Designing a minibinder for a Fusobacterium C-GCAxxG-C-C family protein

The starting design is a 91-residue minibinder that lies with its first and third helices against a C-GCAxxG-C-C family protein from Fusobacterium sp. All structures and binding effects described here are computed predictions, not measurements.

Target sequence (possibly one domain of the protein): MNVKQEVQEVSVKKVIKDAEDLFGGFYCSEAVVSSIRSNFELDIPEEVIKMASGFPVGIGGAKCLCGAVSGGVLALGIFFGRSTPNDPKVKKLMELTKELHDWFKVANGKNSLCCRVLTREFDMIKAEHKEQCTLFTGLVAGKVAEIIIRELNLKNLDN

Starting design: NDRDRRERTERIREFALRLADHMYELLERFLEEEARGDDPKERKRARELLRDARDLHYEVRDDLRDSKSEREISRVVRSMYRNFIDLLRRI

Modelled complex:
Amino acid sequence: MNVKQEVQEVSVKKVIKDAEDLFGGFYCSEAVVSSIRSNFELDIPEEVIKMASGFPVGIGGAKCLCGAVSGGVLALGIFFGRSTPNDPKVKKLMELTKELHDWFKVANGKNSLCCRVLTREFDMIKAEHKEQCTLFTGLVAGKVAEIIIRELNLKNLDN
Amino acid sequence: NDRDRRERTERIREFALRLADHMYELLERFLEEEARGDDPKERKRARELLRDARDLHYEVRDDLRDSKSEREISRVVRSMYRNFIDLLRRI
Repeated sequence: MNVKQEVQEVSVKKVIKDAEDLFGGFYCSEAVVSSIRSNFELDIPEEVIKMASGFPVGIGGAKCLCGAVSGGVLALGIFFGRSTPNDPKVKKLMELTKELHDWFKVANGKNSLCCRVLTREFDMIKAEHKEQCTLFTGLVAGKVAEIIIRELNLKNLDN
Repeated sequence: NDRDRRERTERIREFALRLADHMYELLERFLEEEARGDDPKERKRARELLRDARDLHYEVRDDLRDSKSEREISRVVRSMYRNFIDLLRRI
């Protein structure tokens, strides 16, 4: 199934802010998917957000893989994934998800995707996990938007 | 191209500034509470650590503003974590 996408211009700053604002009522993975869905005006059912609901807090609270990153992987899958066995277009998706993966590790300064590693120092001063998650949620949503804008030759309104 | 690289660098600098502010503001609030405690020696130590944290926060912000590339920004963020951990070990 091909996703209908007619928007030609998107604001990365708006994607970031919307994802941060959605965090709280949504978990990070859901907020990333929802911000991308709304800002790119995707004609897809809201039920796609349900697919993200199991990833939060490092996959169901296990504090492993960052839910923002898993939400970003899902969002890229909406645009570049396959639904037909053996379809080679999945190779592009794998490249894009690796780009997101590698970039996030560099951007966060910890070279890690793991919630426990990312939050360890803040636990020592009793900082709430959700404050860091808000930042990571926006960061990942913004990077995903940049990738989509690039791959579809759209315009970033912030330029 | 150069414009795209500059835009990506600016976005990662903005994130790094927000991360630094988040980290140091939380540490400062924690140390401000420790500085109001009952033990005079612990109050003095908390005030010394608070001064050091504020100095490091200012330095990180300056380093991030002066950085010219994603690689330089990443290096500053890693150094920030090292310094932050060193402060925590003194608490």

Binder helix 1 runs across the target's helices, from E146 past L135 and F136 to F122 and I125, mixing nonpolar contacts with salt bridges. Helix 3 rests on the target's G109 and K110 loop and reaches E121 and M124. Each variant is made from, and compared with, the template, meaning the best design so far.

1. H22S changes a helix 1 histidine that lies against target F122, E131, Q132 and L135. How does this variant stack up against the template on predicted binding? It falls behind, and the template stays. No reliable pose emerges, but serine is probably too small to fill the space among those side chains.

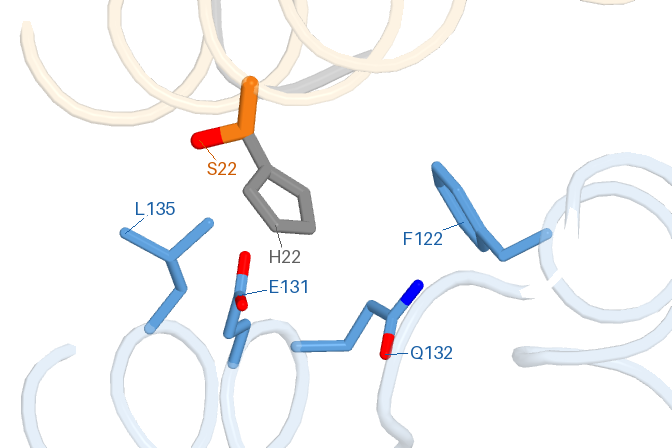
H22S overlaid on the template's pose near target F122, E131, Q132 and L135, with the old side chain gray, the new one orange and target residues blue. Here and below, any dashes link polar atoms that lie close in one sampled model; a bond that most other predictions lack is treated as absent in the text.

2. F15L replaces the helix 1 ring that sits on target L135, F136 and L139. Suppose it were present: would the design be a poorer binder? Yes, it is predicted to be poorer, and F15 is retained. The variant's placement is uncertain. Leucine is still hydrophobic, so the likely loss is the breadth of an aromatic ring over this nonpolar patch.

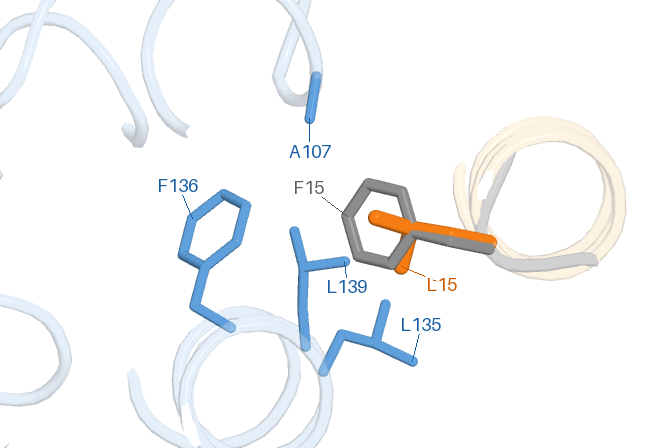
F15L superimposed on the template's pose, with target A107, L135, F136 and L139.

3. R78D reverses a charge on helix 3, where the arginine leans on target G109. Is it an upgrade? No, it is a predicted downgrade and is dropped. With no dependable pose, the reason is a guess: short aspartate may fail to cover the loop as arginine's long chain does.

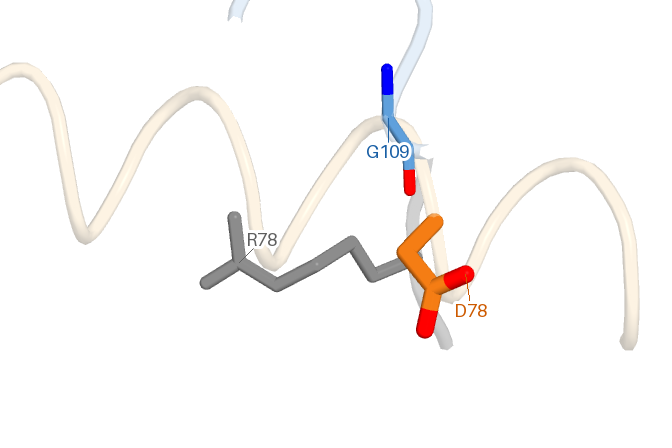
R78D beside target G109.

4. Y81I/L88H alters helix 3, where Y81 touches target K110 and L88 touches target E121 and M124. Relative to the template, is this variant a tighter or a looser binder? Looser, by prediction, so neither mutation is kept. The complex is not modelled with confidence. Losing the tyrosine ring or making position 88 more polar could each weaken packing, and the pair cannot be separated.

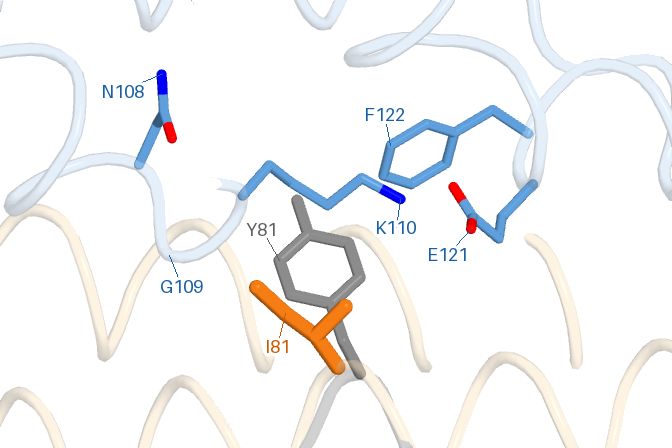
Y81I set onto the template's pose, with target N108, G109, K110, E121 and F122.

5. L27N/L88M swaps the helix 1 leucine on target I125 and the helix 3 leucine on target E121 and M124. Is this bad news for binding? Yes, predicted binding suffers, and the template is unchanged. No trustworthy pose results. Polar asparagine seems a poor partner for isoleucine, though the more flexible methionine may also contribute.

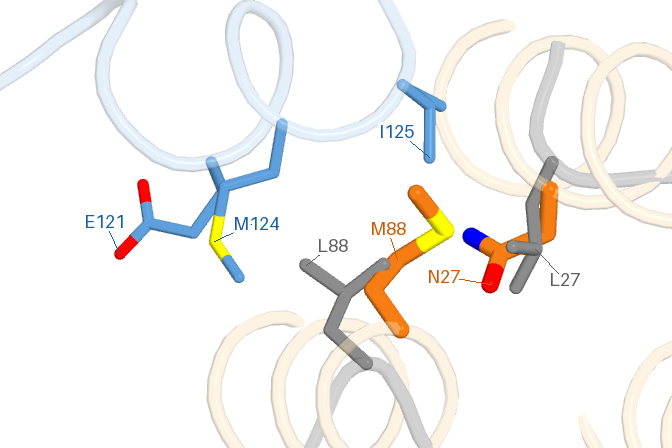
L88M and L27N laid over the template's pose, with target E121, M124 and I125.

6. R11Y/H22L changes helix 1 at R11, which lies on target E146 and forms a salt bridge with it, and at H22, which contacts target F122, E131, Q132 and L135. Is there any binding penalty? None; the prediction is a large bonus, and this variant becomes the template. Y11 gives up the salt bridge but packs against target V12, K13, I16 and E146 and hydrogen bonds to N156 and D158. L22 stays on target F122, E131 and Q132. Elsewhere, binder M23 reaches target E121, binder E70 hydrogen bonds to target W103, and binder S74 to the backbone of target V106. Binder L27 eases off target I125, and binder L88 off target E121. Tyrosine plausibly suits a site with both nonpolar and polar partners, while leucine supplies hydrophobic bulk beside the phenylalanine. Neither mutation can claim the gain alone.

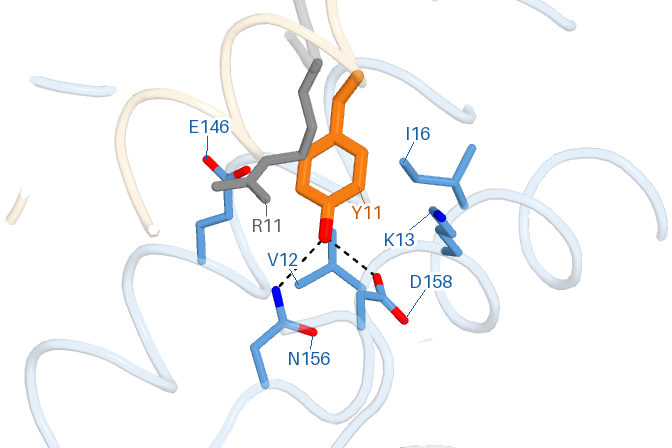
R11Y among target V12, K13, I16, E146, N156 and D158.

7. R3Q/Y81H affects R3, which touches target N159 from the start of helix 1, and Y81, which now rests on target K110 and E121. How does the variant compare with the template on predicted binding? It is far behind and is discarded. There is no credible pose to inspect. Histidine's smaller ring may cover the target less well than tyrosine's, but this pair alone cannot assign the loss.

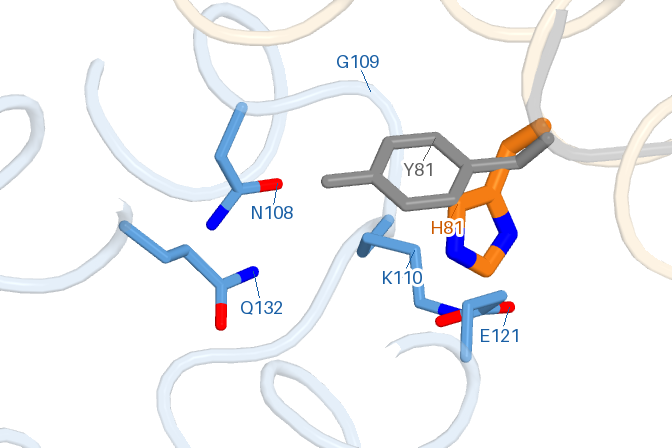
Y81H overlaid on the template's pose, with target N108, G109, K110, E121 and Q132.

8. D4T replaces a helix 1 aspartate that hydrogen bonds to target N159. With it in place, would the design bind more poorly? No, it is expected to be about as good as before, and the template stands. T4 touches target E146 instead, and binder E7 gains a hydrogen bond to target N156. These contacts may simply offset the lost one.

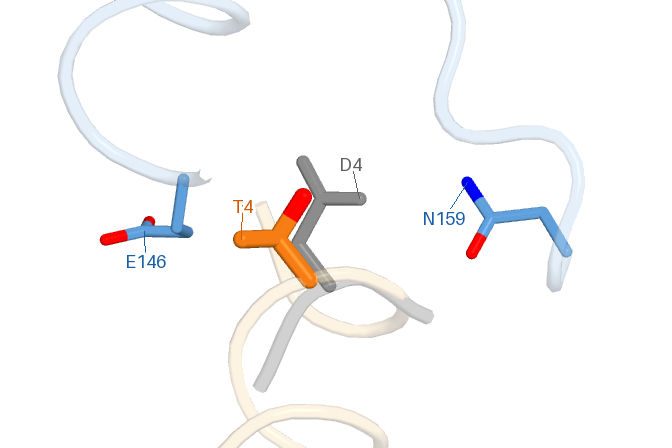
D4T with target E146 and N159.

9. R3L puts a hydrophobic residue in place of the helix 1 arginine on target N159. Does it count as an upgrade? No, it is more of a predicted sidegrade and is not adopted. L3 only grazes that asparagine, which suggests the original contact at the target's tail contributes little.

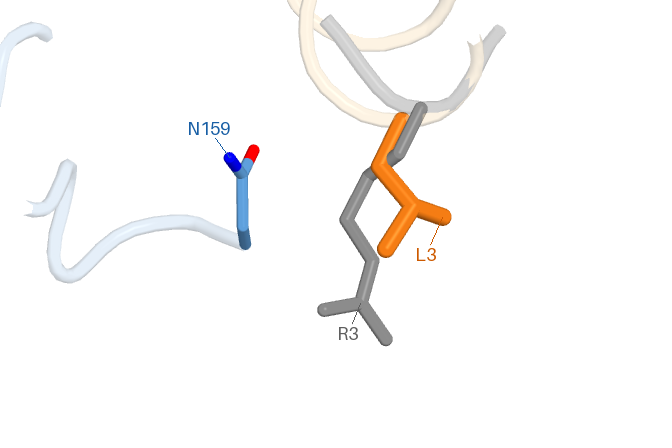
R3L near target N159.

10. F15Y/L26K changes helix 1 at F15, on target L135, F136 and L139, and at L26, on target F122 and A127. Is the variant a tighter or a looser binder than the template? Neither; predicted affinity is about the same, and the template remains. Y15 holds the same patch, consistent with a ring being what matters there. K26 keeps target A127 and trades F122 for a salt bridge with E131. Binder R8 gains a salt bridge with target E146. Binder Y11 now hydrogen bonds to E146 rather than N156 on the target and stops packing on K13 and E146. Gains and losses may cancel.

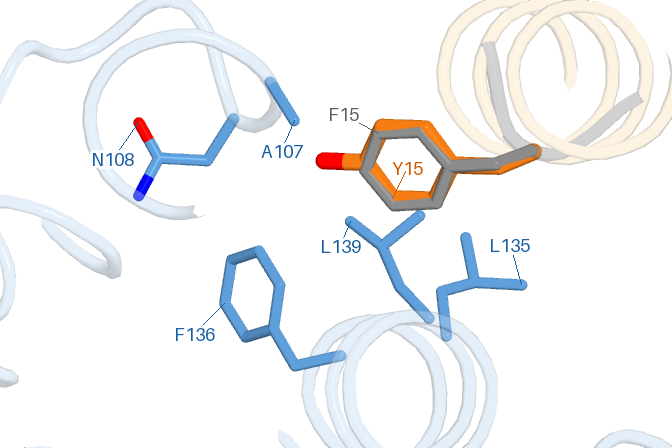
F15Y with target A107, N108, L135, F136 and L139.

11. E7L removes a helix 1 glutamate that lies against target D158. Does that spell trouble for binding? No, it is good news: predicted binding rises, and E7L joins the template. L7 contacts both D158 and N159 of the target. The likely benefit is that an acid no longer faces an acid, while leucine still covers the tail. A close approach between binder R89 and target R120, both positive, also disappears.

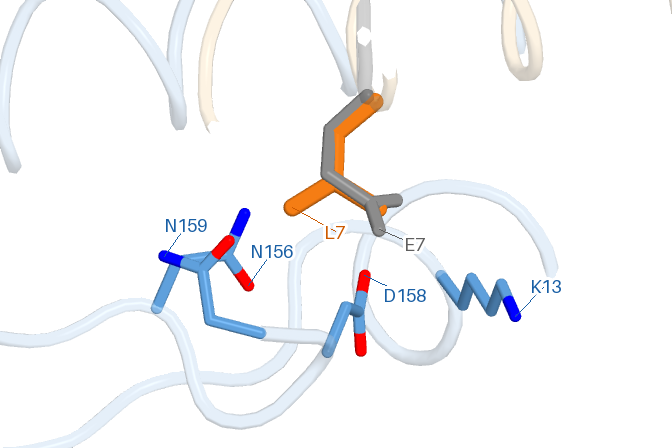
E7L with target K13, N156, D158 and N159.

12. L19R introduces a charge on helix 1, where the leucine touches target L135. Does binding pay a penalty? Yes, a large one is predicted, and L19 stays. R19 hydrogen bonds to target Q132 and the backbone of target L118 and lies against F136, while binder F84 loses target I125. The new bonds probably cannot repay the cost of burying a charge in a mostly nonpolar region.

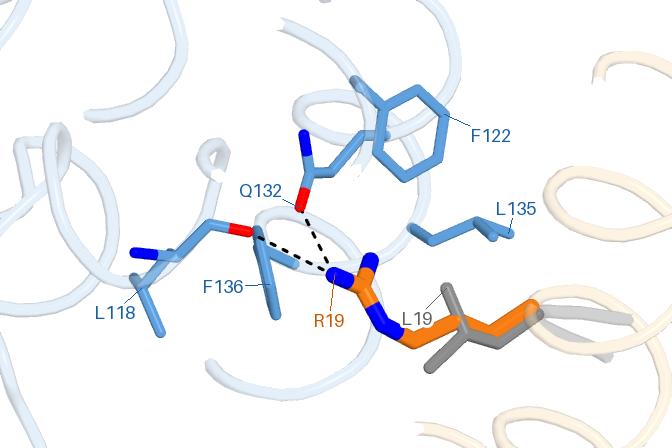
L19R among target L118, F122, Q132, L135 and F136.

13. L26V shortens the helix 1 side chain on target F122 and A127. Where does this variant stand against the template? Roughly level in predicted binding, so it is not carried forward. V26 keeps target F122 and exchanges A127 for I125. Binder Y81 gains a hydrogen bond to target Q132, and binder F84 leaves target I125. Position 26 appears to accommodate different side chains by switching partners.

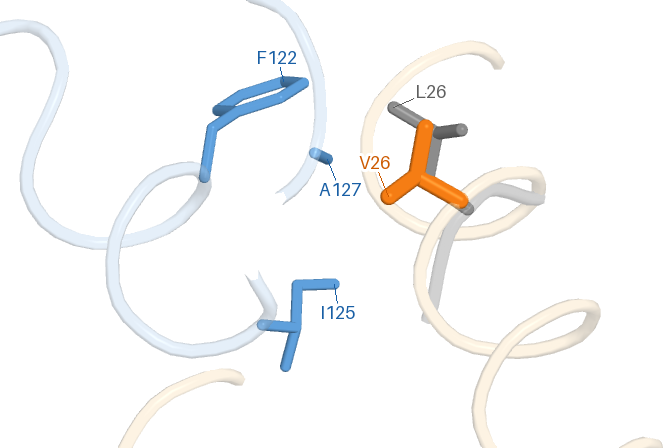
L26V with target F122, I125 and A127.

14. R18V replaces the helix 1 arginine that forms a salt bridge with target E20 and lies along target L135. Would it make the design a poorer binder? Yes, a far poorer one in the prediction, and R18 is retained. The variant has no convincing pose. Valine offers neither the charge nor the reach of arginine, and both losses may matter.

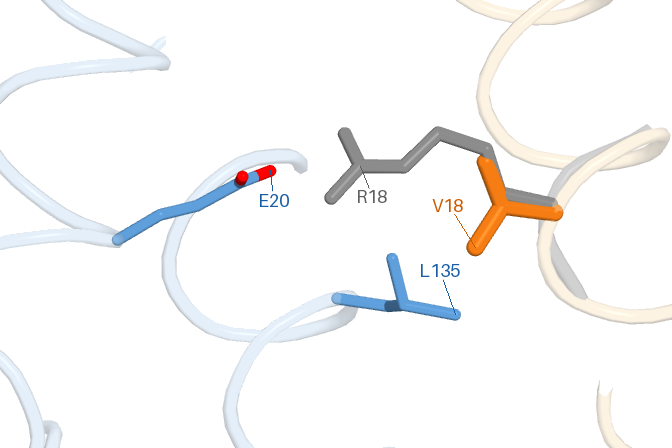
R18V superimposed on the template's pose, with target E20 and L135.

15. R3Q, on its own, changes the helix 1 arginine touching target N159. Is it an upgrade? No, predicted binding is about even, and the template is unchanged. Q3 keeps the same contact. This points to Y81H as the likelier cause of the loss in variant 7, although the template has since acquired E7L.

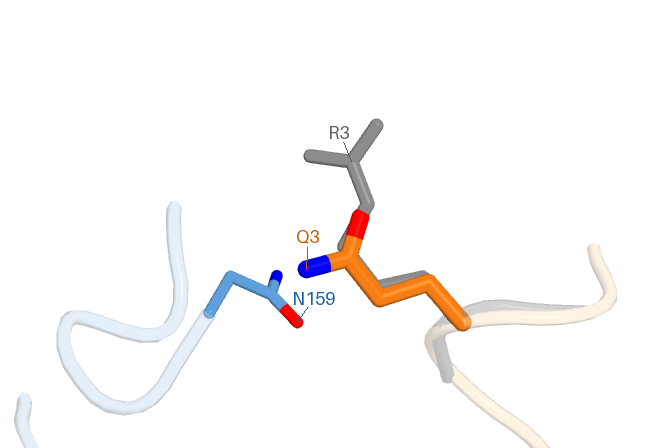
R3Q beside target N159.

16. L27R replaces a helix 1 leucine that now only brushes target I125. Does the variant bind more tightly or more loosely than the template? Much more loosely, by prediction, and it is set aside. No reliable pose is found, and such a faint original contact does not explain the loss. Arginine may be unwelcome near the target's nonpolar M124 and I125, or it may disturb the binder's own packing.

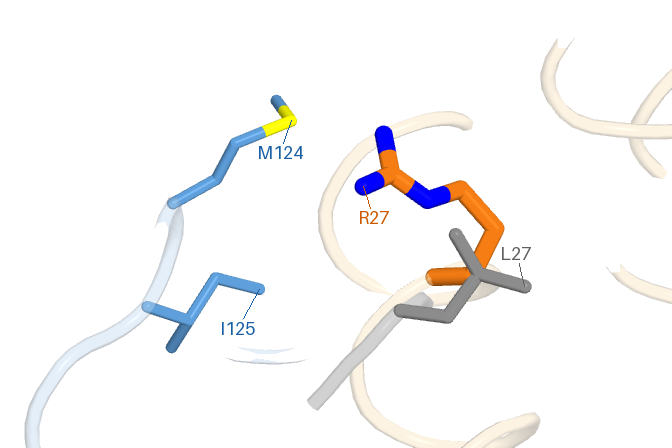
L27R with target M124 and I125.

The best design overall is the starting sequence with E7L/R11Y/H22L. It is predicted to bind far better than the start, and its interface is modelled with confidence.

Final design: NDRDRRLRTEYIREFALRLADLMYELLERFLEEEARGDDPKERKRARELLRDARDLHYEVRDDLRDSKSEREISRVVRSMYRNFIDLLRRI

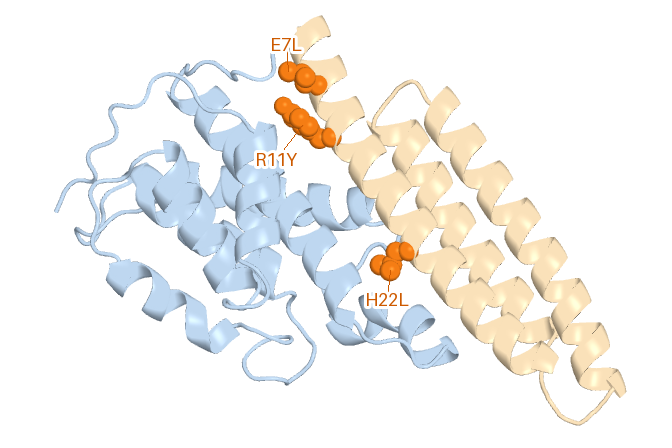
The whole final complex, with the target pale blue, the binder pale orange and the side chains that differ from the start as orange spheres.

The predictions favor a binder whose helix 1 carries the center of the interface: an aromatic ring at 15 over target L135, F136 and L139, leucine at 19 beside target L135, and a long positive side chain at 18 for target E20. They favor tyrosine at 11, joining the target's V12 and I16 surface to its N156 and D158 tail, together with leucine at 22 against target F122. At 7, facing target D158, leucine is preferred to an acid. On helix 3 they support keeping R78 and Y81 along the target's G109 and K110 loop, and, less certainly, L88 near target M124 and I125.

Binder positions 3, 4 and 26 tolerate the changes tried. The predictions argue against smaller side chains at 15 and 18, serine at 22, aspartate at 78, and arginine at 19 or 27. At 19, even new hydrogen bonds do not make up for placing a charge against this target's nonpolar surface.